The starting design is a nanobody that sits against a DUF4304 domain-containing protein from Bacteroidales, touching it with all three binding loops.

Target: MKEETILKNEWVKRFDLTAVTQSKYYKIVGCFAIGFERLKIRGDIHPYFVIYSLWEEDVKKCFWGPFLYHHIKDSKGLPYYLSISQMLEKKEEIFLNAENYINFDLRKNIHKDTLLKVINAYSNERYSEPPAQYATIEMKAHMATFLNDESLFEQTIVDMEIAYAKYNSIFEKYLGKLDDWKNNLTSVFSNRQAMLAKIEENIANGKIKAQVELLP

Starting design: QVQLVESGGGLVQAGASLRLSCAASGSLDYVKILRMGWYRQAPGKQRELVAAINAGNGKTNYADSVKGRFTISRDRAKNMVYLQMNSLKPEDTAVYYCNFPILRFGAFEDSWGQGTQVTVSS

Predicted structure:
């Protein structure tokens, strides 16, 4: 059996995922597709934990790129850069470090606060990266809308205003005025049923069968 | 890469109309389009926003100098963005650029066309 197929089967089994390709493995968690990717970059394999939003125009657009991506690190805090053979040799170590990072069981239903800890850690790690701040705010807004969580939504708007003030010229260039971004997020929240229908459509048109619930 | 090509510019008399078109092509499936817009740059001036559409909610925004005379629109099926320019004035003379602010793999990027000249004579 080819080493790539063995790796795929091990990741799928460990986390109860759907393999979309030999290197991309996900499950549905509410409004998100969450899982792992192994990317080949300059001859090395980079294992990533990823979060995609399922609230996009169509299923292809859902996978334009992850909102959250975390290069999995060893016990010394160094990102893994491995051959396929090394990934197989170190698979248990990599699994444990991935589980340590996410600090929840991806095989079980996932509470909002647990997922927020991962999202906030990503935001803090990338505090100087406006695209990551944008992605964090969008993930929280999508989650708040999916869960019909007005309190989380209101806090997300506060977080958005703080980020916009900090990176004003960059966000204005790419997102437009503060009110344009705020009105877009507010429109999403007030049209929750349209969001739910679109997510359901994207799931039905996609290939991901593995699923757990996102709990309030 | 996202590639943008503008068309529809030309030389017209004051009071005339023009319709600019912007065709988008390339790897549109692997980017998140944040906005779609038209900018212009007159000789000796900085590039300025003329009109924009928010890709998420479709809301439009216009520079004060063109409000009521210009209309931005899009055709999602054809990946086209248009600028209908009515009641043109000599002050509208500029190179007009199509711009799609995008997000690609954790980075904000600009995609710009090469521009199309609009010249309005008195």
């Amino acid at each position: 059996m080819k080493e790539e197929t063995i790796l795929k089967n091990e990741w799928v089994k460990r986390f109860d995922l759907t393999a979309v390709t030999q290197s991309k493995y996900y499950k549905i968690v509410g409004c998100f597709a969450i899982g792992f990717e192994r990317l080949k970059i300059r001859g090395d394999i980079h294992p990533y934990f990823v979060i995609y939003s399922l609230w996009e125009e169509d299923v292809k657009k859902c996978f334009w790129g992850p909102f959250l991506y975390h290069h999995i690190k060893d016990s010394k805090g160094l990102p893994y850069y491995l051959s396929i053979s090394q990934m197989l040799e170190k698979k248990e170590e990599i699994f444990l470090n991935a589980e340590n990072y996410i600090n929840f069981d991806l095989r079980k239903n996932i509470h909002k606060d647990t997922l927020l800890k991962v999202i906030n850690a990503y935001s803090n790690e990338r505090y100087s990266e406006p695209p990551a701040q944008y992605a964090t705010i969008e993930m929280k807004a999508h989650m708040a809308t999916f869960l019909n969580d007005e309190s989380l939504f209101e806090q997300t708007i506060v977080d958005m205003e703080i980020a916009y003030a900090k990176y004003n010229s960059i966000f204005e260039k790419y997102l437009g005025k503060l009110d344009d971004w705020k009105n877009n997020l507010t429109s999403v929240f007030s049209n929750r049923q349209a969001m739910l229908a679109k997510i359901e459509e994207n799931i039905a048109n996609g290939k991901i069968k593995a699923q757990v619930e996102l709990l309030p | 890469q996202v590639q943008l090509v503008e068309s529809g510019g030309g030389l017209v008399q004051a009071g005339a109309s023009l319709r600019l078109s912007c065709a988008a092509s390339g790897s549109l499936d692997y980017v998140k389009i944040l906005r779609m817009g038209w900018y212009r740059q007159a000789p000796g001036k900085q590039r300025e926003l003329v009109a924009a559409i928010n890709a998420g909610n479709g809301k439009t925004n216009y520079a004060d100098s063109v409000k009521g005379r210009f209309t931005i629109s899009r055709d999602r099926a054809k990946n086209m963005v248009y600028l209908q320019m009515n009641s043109l004035k000599p002050e509208d003379t500029a190179v007009y650029y199509c711009n799609f602010p995008i997000l690609r793999f954790g980075a904000f990027e600009d995609s710009w066309g090469q521009g199309t000249q609009v010249t309005v004579s008195s």

Numbering is sequential along each chain, not by an antibody scheme, and residues are the binder's unless marked as the target's. In CDR3, Phe108 nestles among the target's helical residues Pro130, Pro131, Tyr134, Ile170, Phe171 and Tyr174, while Asp110 pairs with target Lys173. In CDR1, Lys32 pairs with target Glu56, and in CDR2, Asn57 rests on target Asn184.

All structures and binding outcomes here are computed, not measured. Each mutant is made from the best design so far, called the baseline.

## Mutant 1

Problem: Is Asp29Ser + Tyr30Asn + Leu103Tyr predicted to outperform the baseline at binding?

Solution: No, they perform alike, so the baseline stays. Tyr103 hydrogen-bonds to the backbone of target Phe67, and Asn30 makes a backbone bond with target Trp64. Ser29 loses the salt bridge to target Lys60, perhaps cancelling those gains.

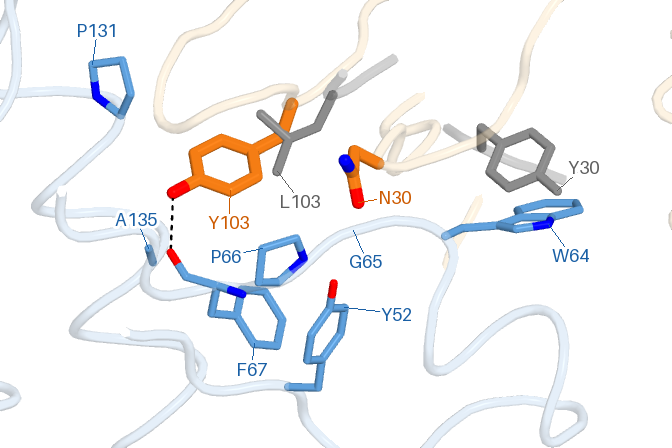
Leu103Tyr and Tyr30Asn near target Trp64 and Phe67, with old side chains gray, new ones orange and target residues blue. The close-ups each come from a single predicted structure, whose polar contacts are dashed; only those that persist from model to model count as bonds in the text.

## Mutant 2

Problem: Is Asn54Val + Leu103Val + Ala107Val predicted to be the better binder?

Solution: No, it is predicted far worse. Leu103 lies against target Trp64 and Tyr134, whereas the shorter valine only grazes target Pro131. Phe108 also loses target Tyr134, suggesting that CDR3 sits more loosely.

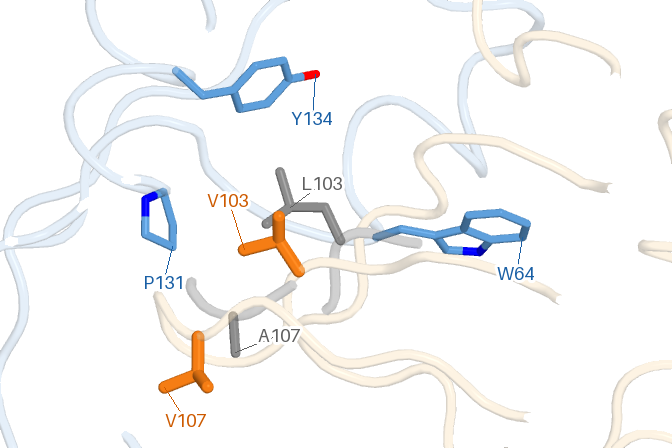
Leu103Val and Ala107Val near target Trp64, Pro131 and Tyr134.

## Mutant 3

Problem: With Leu34Arg + Asn54Thr + Asn57Ser, would you expect a stronger or weaker binder?

Solution: Much weaker, in the prediction. Arg34 adds a salt bridge to target Glu56 and a hydrogen bond to target Tyr134, but Phe108 loses its packing against that tyrosine. The new charge may disturb a hydrophobic patch.

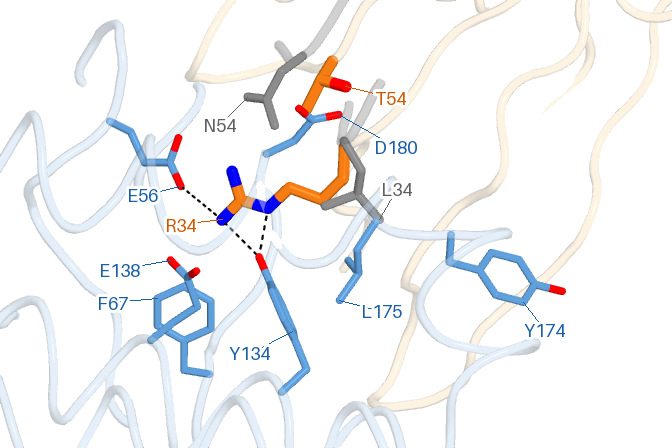
Leu34Arg and Asn54Thr near target Glu56, Tyr134 and Leu175.

## Mutant 4

Problem: Leu28Phe + Tyr30Gly + Phe105Arg and the baseline are predicted to bind about equally. True or false?

Solution: False; the mutant is predicted to bind better and becomes the baseline. In CDR1, Phe28 now lies against target Trp64, while Gly30 and Val31 form backbone hydrogen bonds with target Trp64 and Gly65. Flexible glycine may help the two loops meet. Arg105 keeps the contact with target Tyr69, adds a hydrogen bond to it and reaches target Leu39. No single replacement can take the credit.

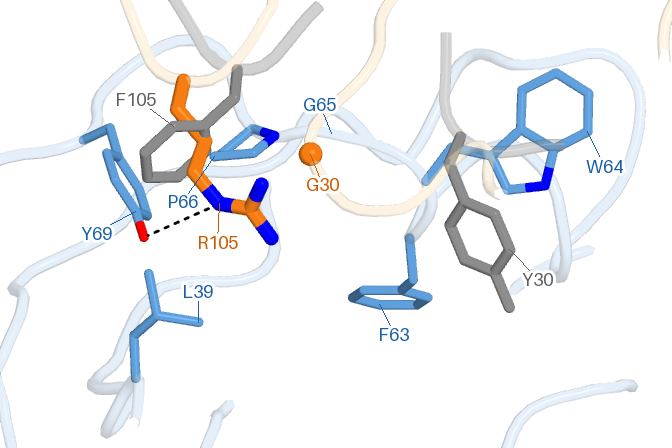
Phe105Arg and Tyr30Gly near target Leu39, Trp64, Gly65 and Tyr69.

## Mutant 5

Problem: Would the nanobody be expected to bind better or worse after Arg35Gln + Asn57Ser + Ile102Leu?

Solution: Better, and all three replacements carry forward. Gln35 keeps arginine's hydrogen bond to the backbone of target Lys173 but shifts its packing to target Tyr174. Leu34 also meets that tyrosine, Leu102 brushes it and Asp110 hydrogen-bonds to it, while Ser57 stays on target Asn184. A closer fit around this helix may explain the gain.

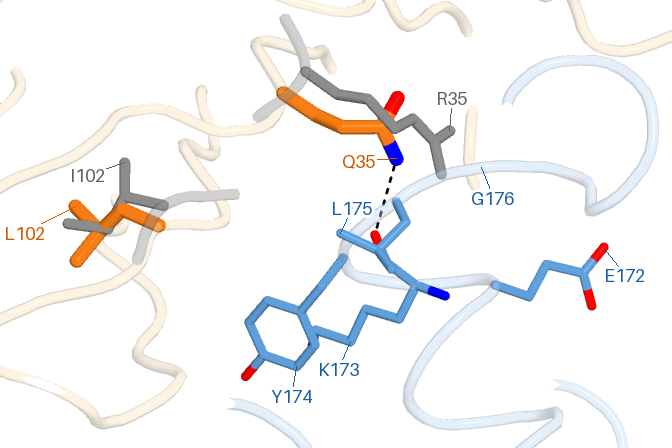
Arg35Gln and Ile102Leu near target Lys173, Tyr174 and Leu175.

## Mutant 6

Problem: Does Gly30Leu + Ser57Gln + Phe108Met enhance predicted binding?

Solution: No, it reduces it sharply. Met108 misses target Tyr134 and Ile170, suggesting that a flexible chain fills this hydrophobic site less well than a ring. Leu30 and Gln57 add contacts, though either could also carry a cost.

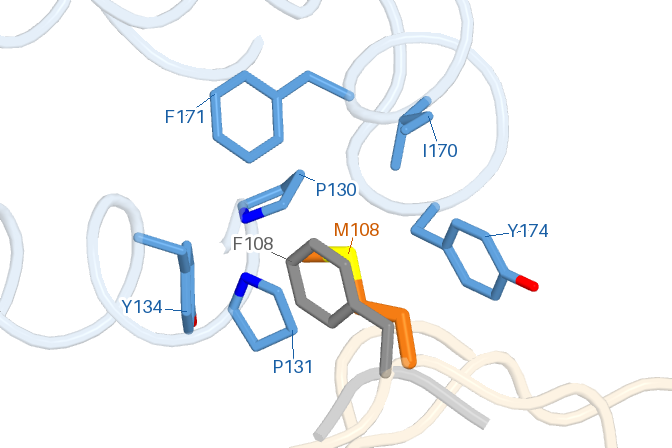
Phe108Met among target Tyr134, Ile170, Phe171 and Tyr174.

## Mutant 7

Problem: Is Asp29Phe + Ser57Ala + Gly106Asp predicted to outperform the baseline?

Solution: No, it underperforms. Phe29 trades a salt bridge, in this baseline with target Lys24, for contact with target Leu39. Asp106 loses glycine's backbone hydrogen bond to target Ser128. The added packing apparently cannot repay the polar losses.

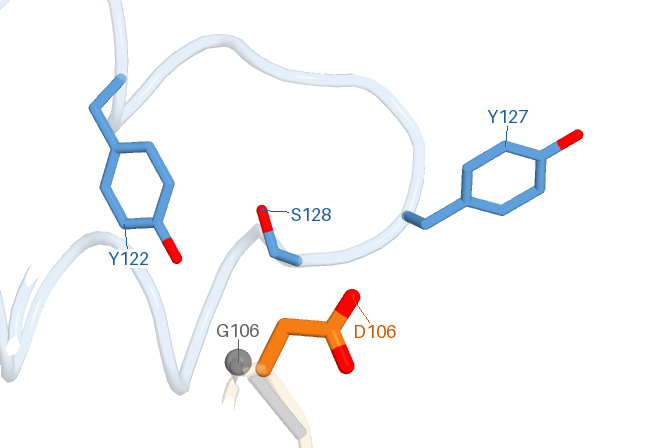
Gly106Asp near target Tyr122, Tyr127 and Ser128.

## Mutant 8

Problem: Is Phe28Ala + Leu34Ile + Phe108Leu predicted to be the better binder?

Solution: No, it is predicted far worse. The mutant cannot be placed reliably on the target, so its contacts are unknown. Removing both the ring against target Trp64 and the ring among the target's helices is a plausible cause.

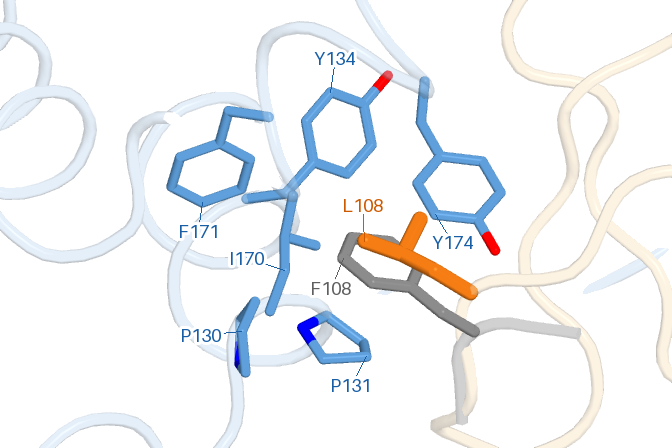
Phe108Leu with target Pro131, Tyr134, Phe171 and Tyr174.

## Mutant 9

Problem: With Leu102Phe + Leu103Tyr + Ala107Val, would you expect a stronger or weaker binder?

Solution: Neither; the prediction is comparable and the baseline stays. Tyr103 again bonds to the backbone of target Phe67 and packs more broadly, while Phe102 and Val107 remain peripheral. Losing the Asp29 salt bridge and a Val31 backbone bond may offset this.

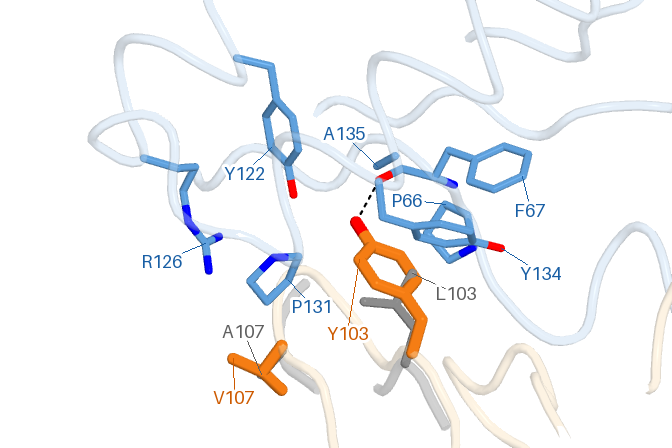
Leu103Tyr and Ala107Val near target Phe67, Pro131 and Tyr134.

## Mutant 10

Problem: Val31Phe + Lys32Phe + Arg105Val and the baseline are predicted to bind about equally. True or false?

Solution: False; the mutant is predicted far worse. No dependable arrangement emerges to explain why. However, Phe32 cannot form lysine's salt bridge with target Glu56, nor Val105 arginine's hydrogen bond with target Tyr69, and Phe31 might crowd the paired backbones.

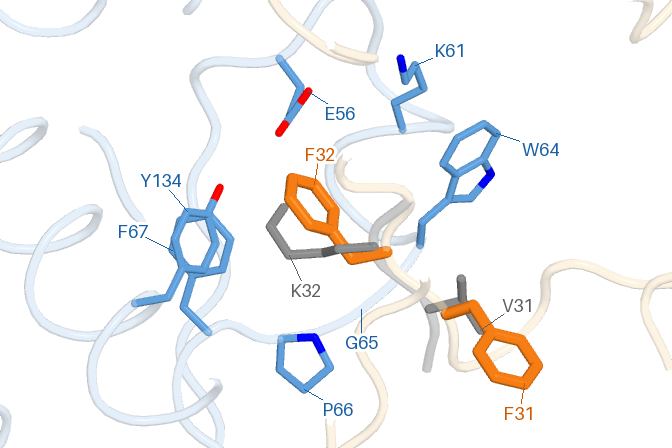
Lys32Phe and Val31Phe with target Glu56, Trp64 and Gly65.

## Mutant 11

Problem: Would the nanobody bind better or worse after Asp29Ala + Pro101Val + Asp110Ile?

Solution: Far worse, as modelled. Val101 and Ile110 still touch target Tyr174, but the hydrogen bond to it disappears, along with the salt bridges to target Lys24 and Lys173. Nonpolar side chains seem poor substitutes for acids facing lysines.

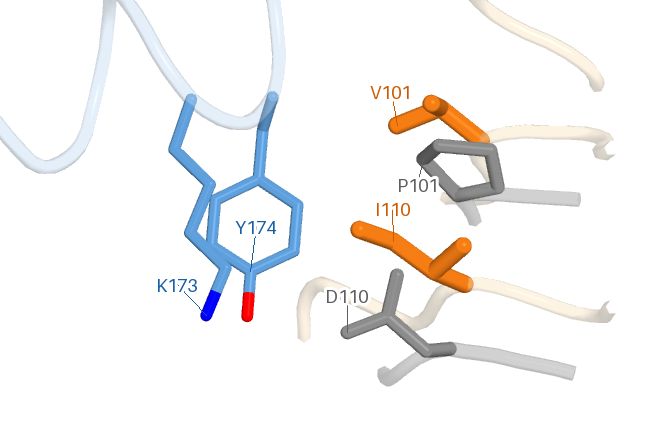
Asp110Ile and Pro101Val near target Lys173 and Tyr174.

## Mutant 12

Problem: Does Pro101Lys + Phe108Pro + Glu109Phe enhance predicted binding?

Solution: No, it reduces it greatly. The mutant's placement is too uncertain to read contacts from. Proline at 108 removes the aromatic ring and restricts the backbone, while Lys101 replaces a proline resting on target Tyr174, so CDR3 may lose its shape.

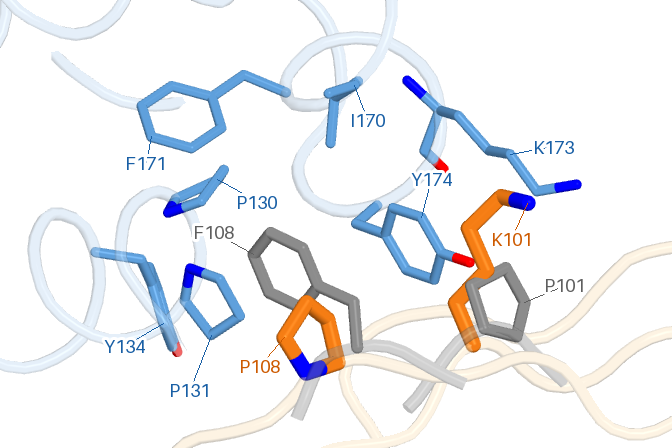
Phe108Pro and Pro101Lys, overlaid on the baseline's pose, near target Tyr134, Phe171 and Tyr174.

## Mutant 13

Problem: Is Gln35His + Arg105Gln + Ala107Ser predicted to outperform the baseline?

Solution: No, it underperforms by a wide margin. His35 moves from target Lys173 and Tyr174 to target Leu175, and Asp110 loses its hydrogen bond to that tyrosine. The shorter Gln105 neither reaches target Leu39 nor hydrogen-bonds to target Tyr69. Two separate patches appear to loosen together.

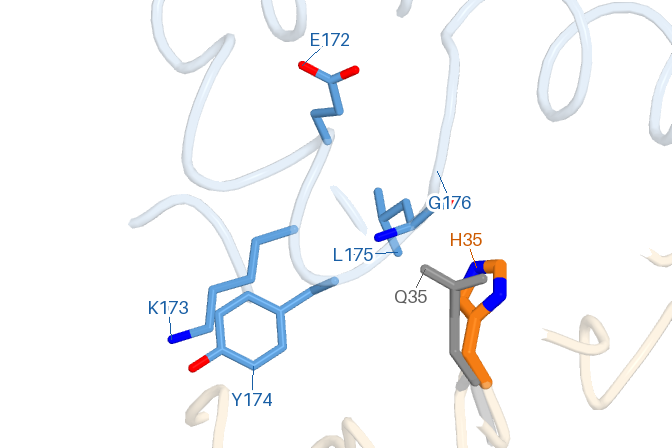
Gln35His near target Lys173, Tyr174 and Leu175.

## Mutant 14

Problem: Is Lys32Leu + Ser57Gln + Glu109Val predicted to be the better binder?

Solution: No, it is predicted worse. Leu32 preserves the packing against target Gly65 and Phe67 but offers target Glu56 no polar partner, a likely cost. Gln57 reaches further, to target Trp55 and Val188, and Val109 stays marginal.

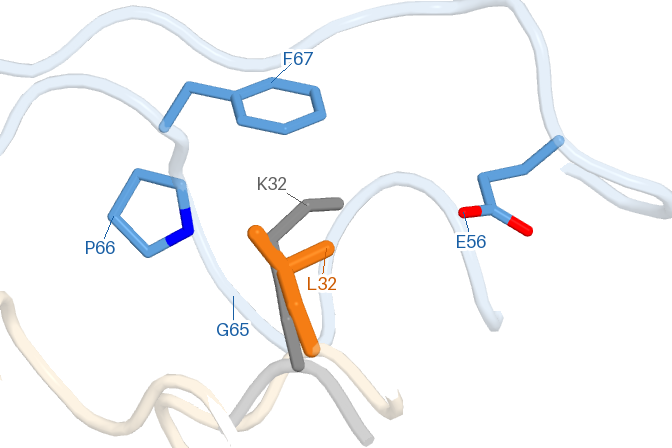
Lys32Leu near target Glu56, Gly65 and Phe67.

## Mutant 15

Problem: With Gly30Leu + Ser57Arg + Leu103Tyr, would you expect a stronger or weaker binder?

Solution: Much weaker, by prediction. Leu30 reaches target Tyr69, but the nanobody shifts, losing hydrogen bonds from Val31 to target Gly65 and from Asn54 to target Leu175. Tyr103 appears in two neutral mutants and Leu30 in another poor one, so suspicion falls on leucine, without clearing Arg57.

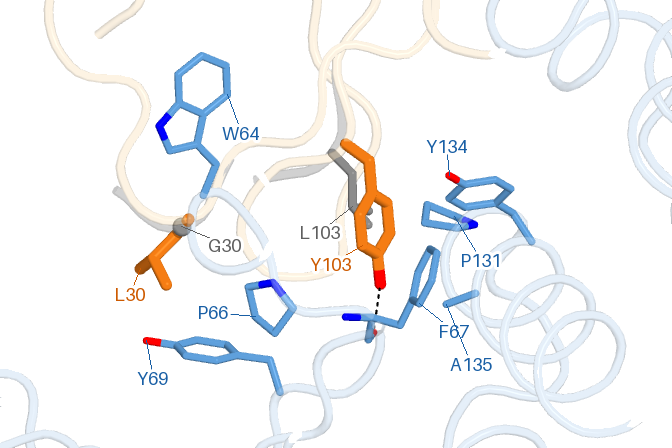
Leu103Tyr and Gly30Leu near target Trp64, Phe67 and Tyr69.

## Mutant 16

Problem: Lys32Tyr + Ile33Val + Ser57His and the baseline are predicted to bind about equally. True or false?

Solution: True, and the baseline stays. Tyr32 replaces the salt bridge to target Glu56 with a hydrogen bond and still touches target Phe67, suggesting that a neutral donor can serve here. Val33 makes no lasting contact, and His57 adds one with target Asp180.

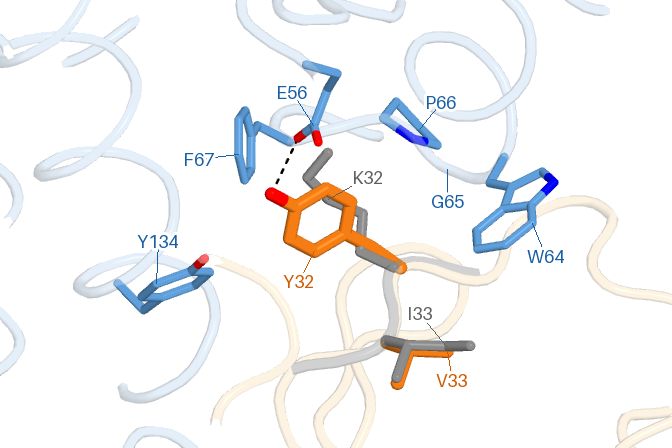
Lys32Tyr and Ile33Val near target Glu56, Trp64 and Phe67.

## What the predictions favor

The best design is mutant 5, carrying Leu28Phe + Tyr30Gly + Arg35Gln + Asn57Ser + Ile102Leu + Phe105Arg. It is predicted to bind better than the start, with a confidently modelled interface.

Final design: QVQLVESGGGLVQAGASLRLSCAASGSFDGVKILQMGWYRQAPGKQRELVAAINAGSGKTNYADSVKGRFTISRDRAKNMVYLQMNSLKPEDTAVYYCNFPLLRRGAFEDSWGQGTQVTVSS

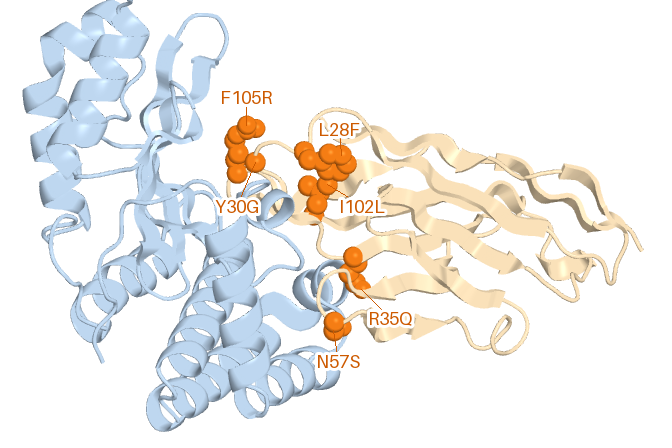
The final complex, with the target pale blue, the binder pale orange and side chains that differ from the start as orange spheres.

Because replacements come in groups, lessons about single positions are inferences. Against the target's helices, the predictions favor aromatic Phe108, hydrophobic Leu34 and leucine or tyrosine at 103, with Gln35, Pro101 and acidic Asp110 around target Lys173 and Tyr174. Along the target's Trp64 loop, they favor a ring at 28, glycine at 30 and a hydrogen-bond donor at 32 for target Glu56. On the target's strands, Asp29 suits target Lys24 and Arg105 suits target Leu39 and Tyr69.

They disfavor removing the ring at 108, putting leucine at 30 or arginine at 34, and swapping salt bridges for nonpolar side chains. Extra contacts elsewhere do not appear to make up for those changes.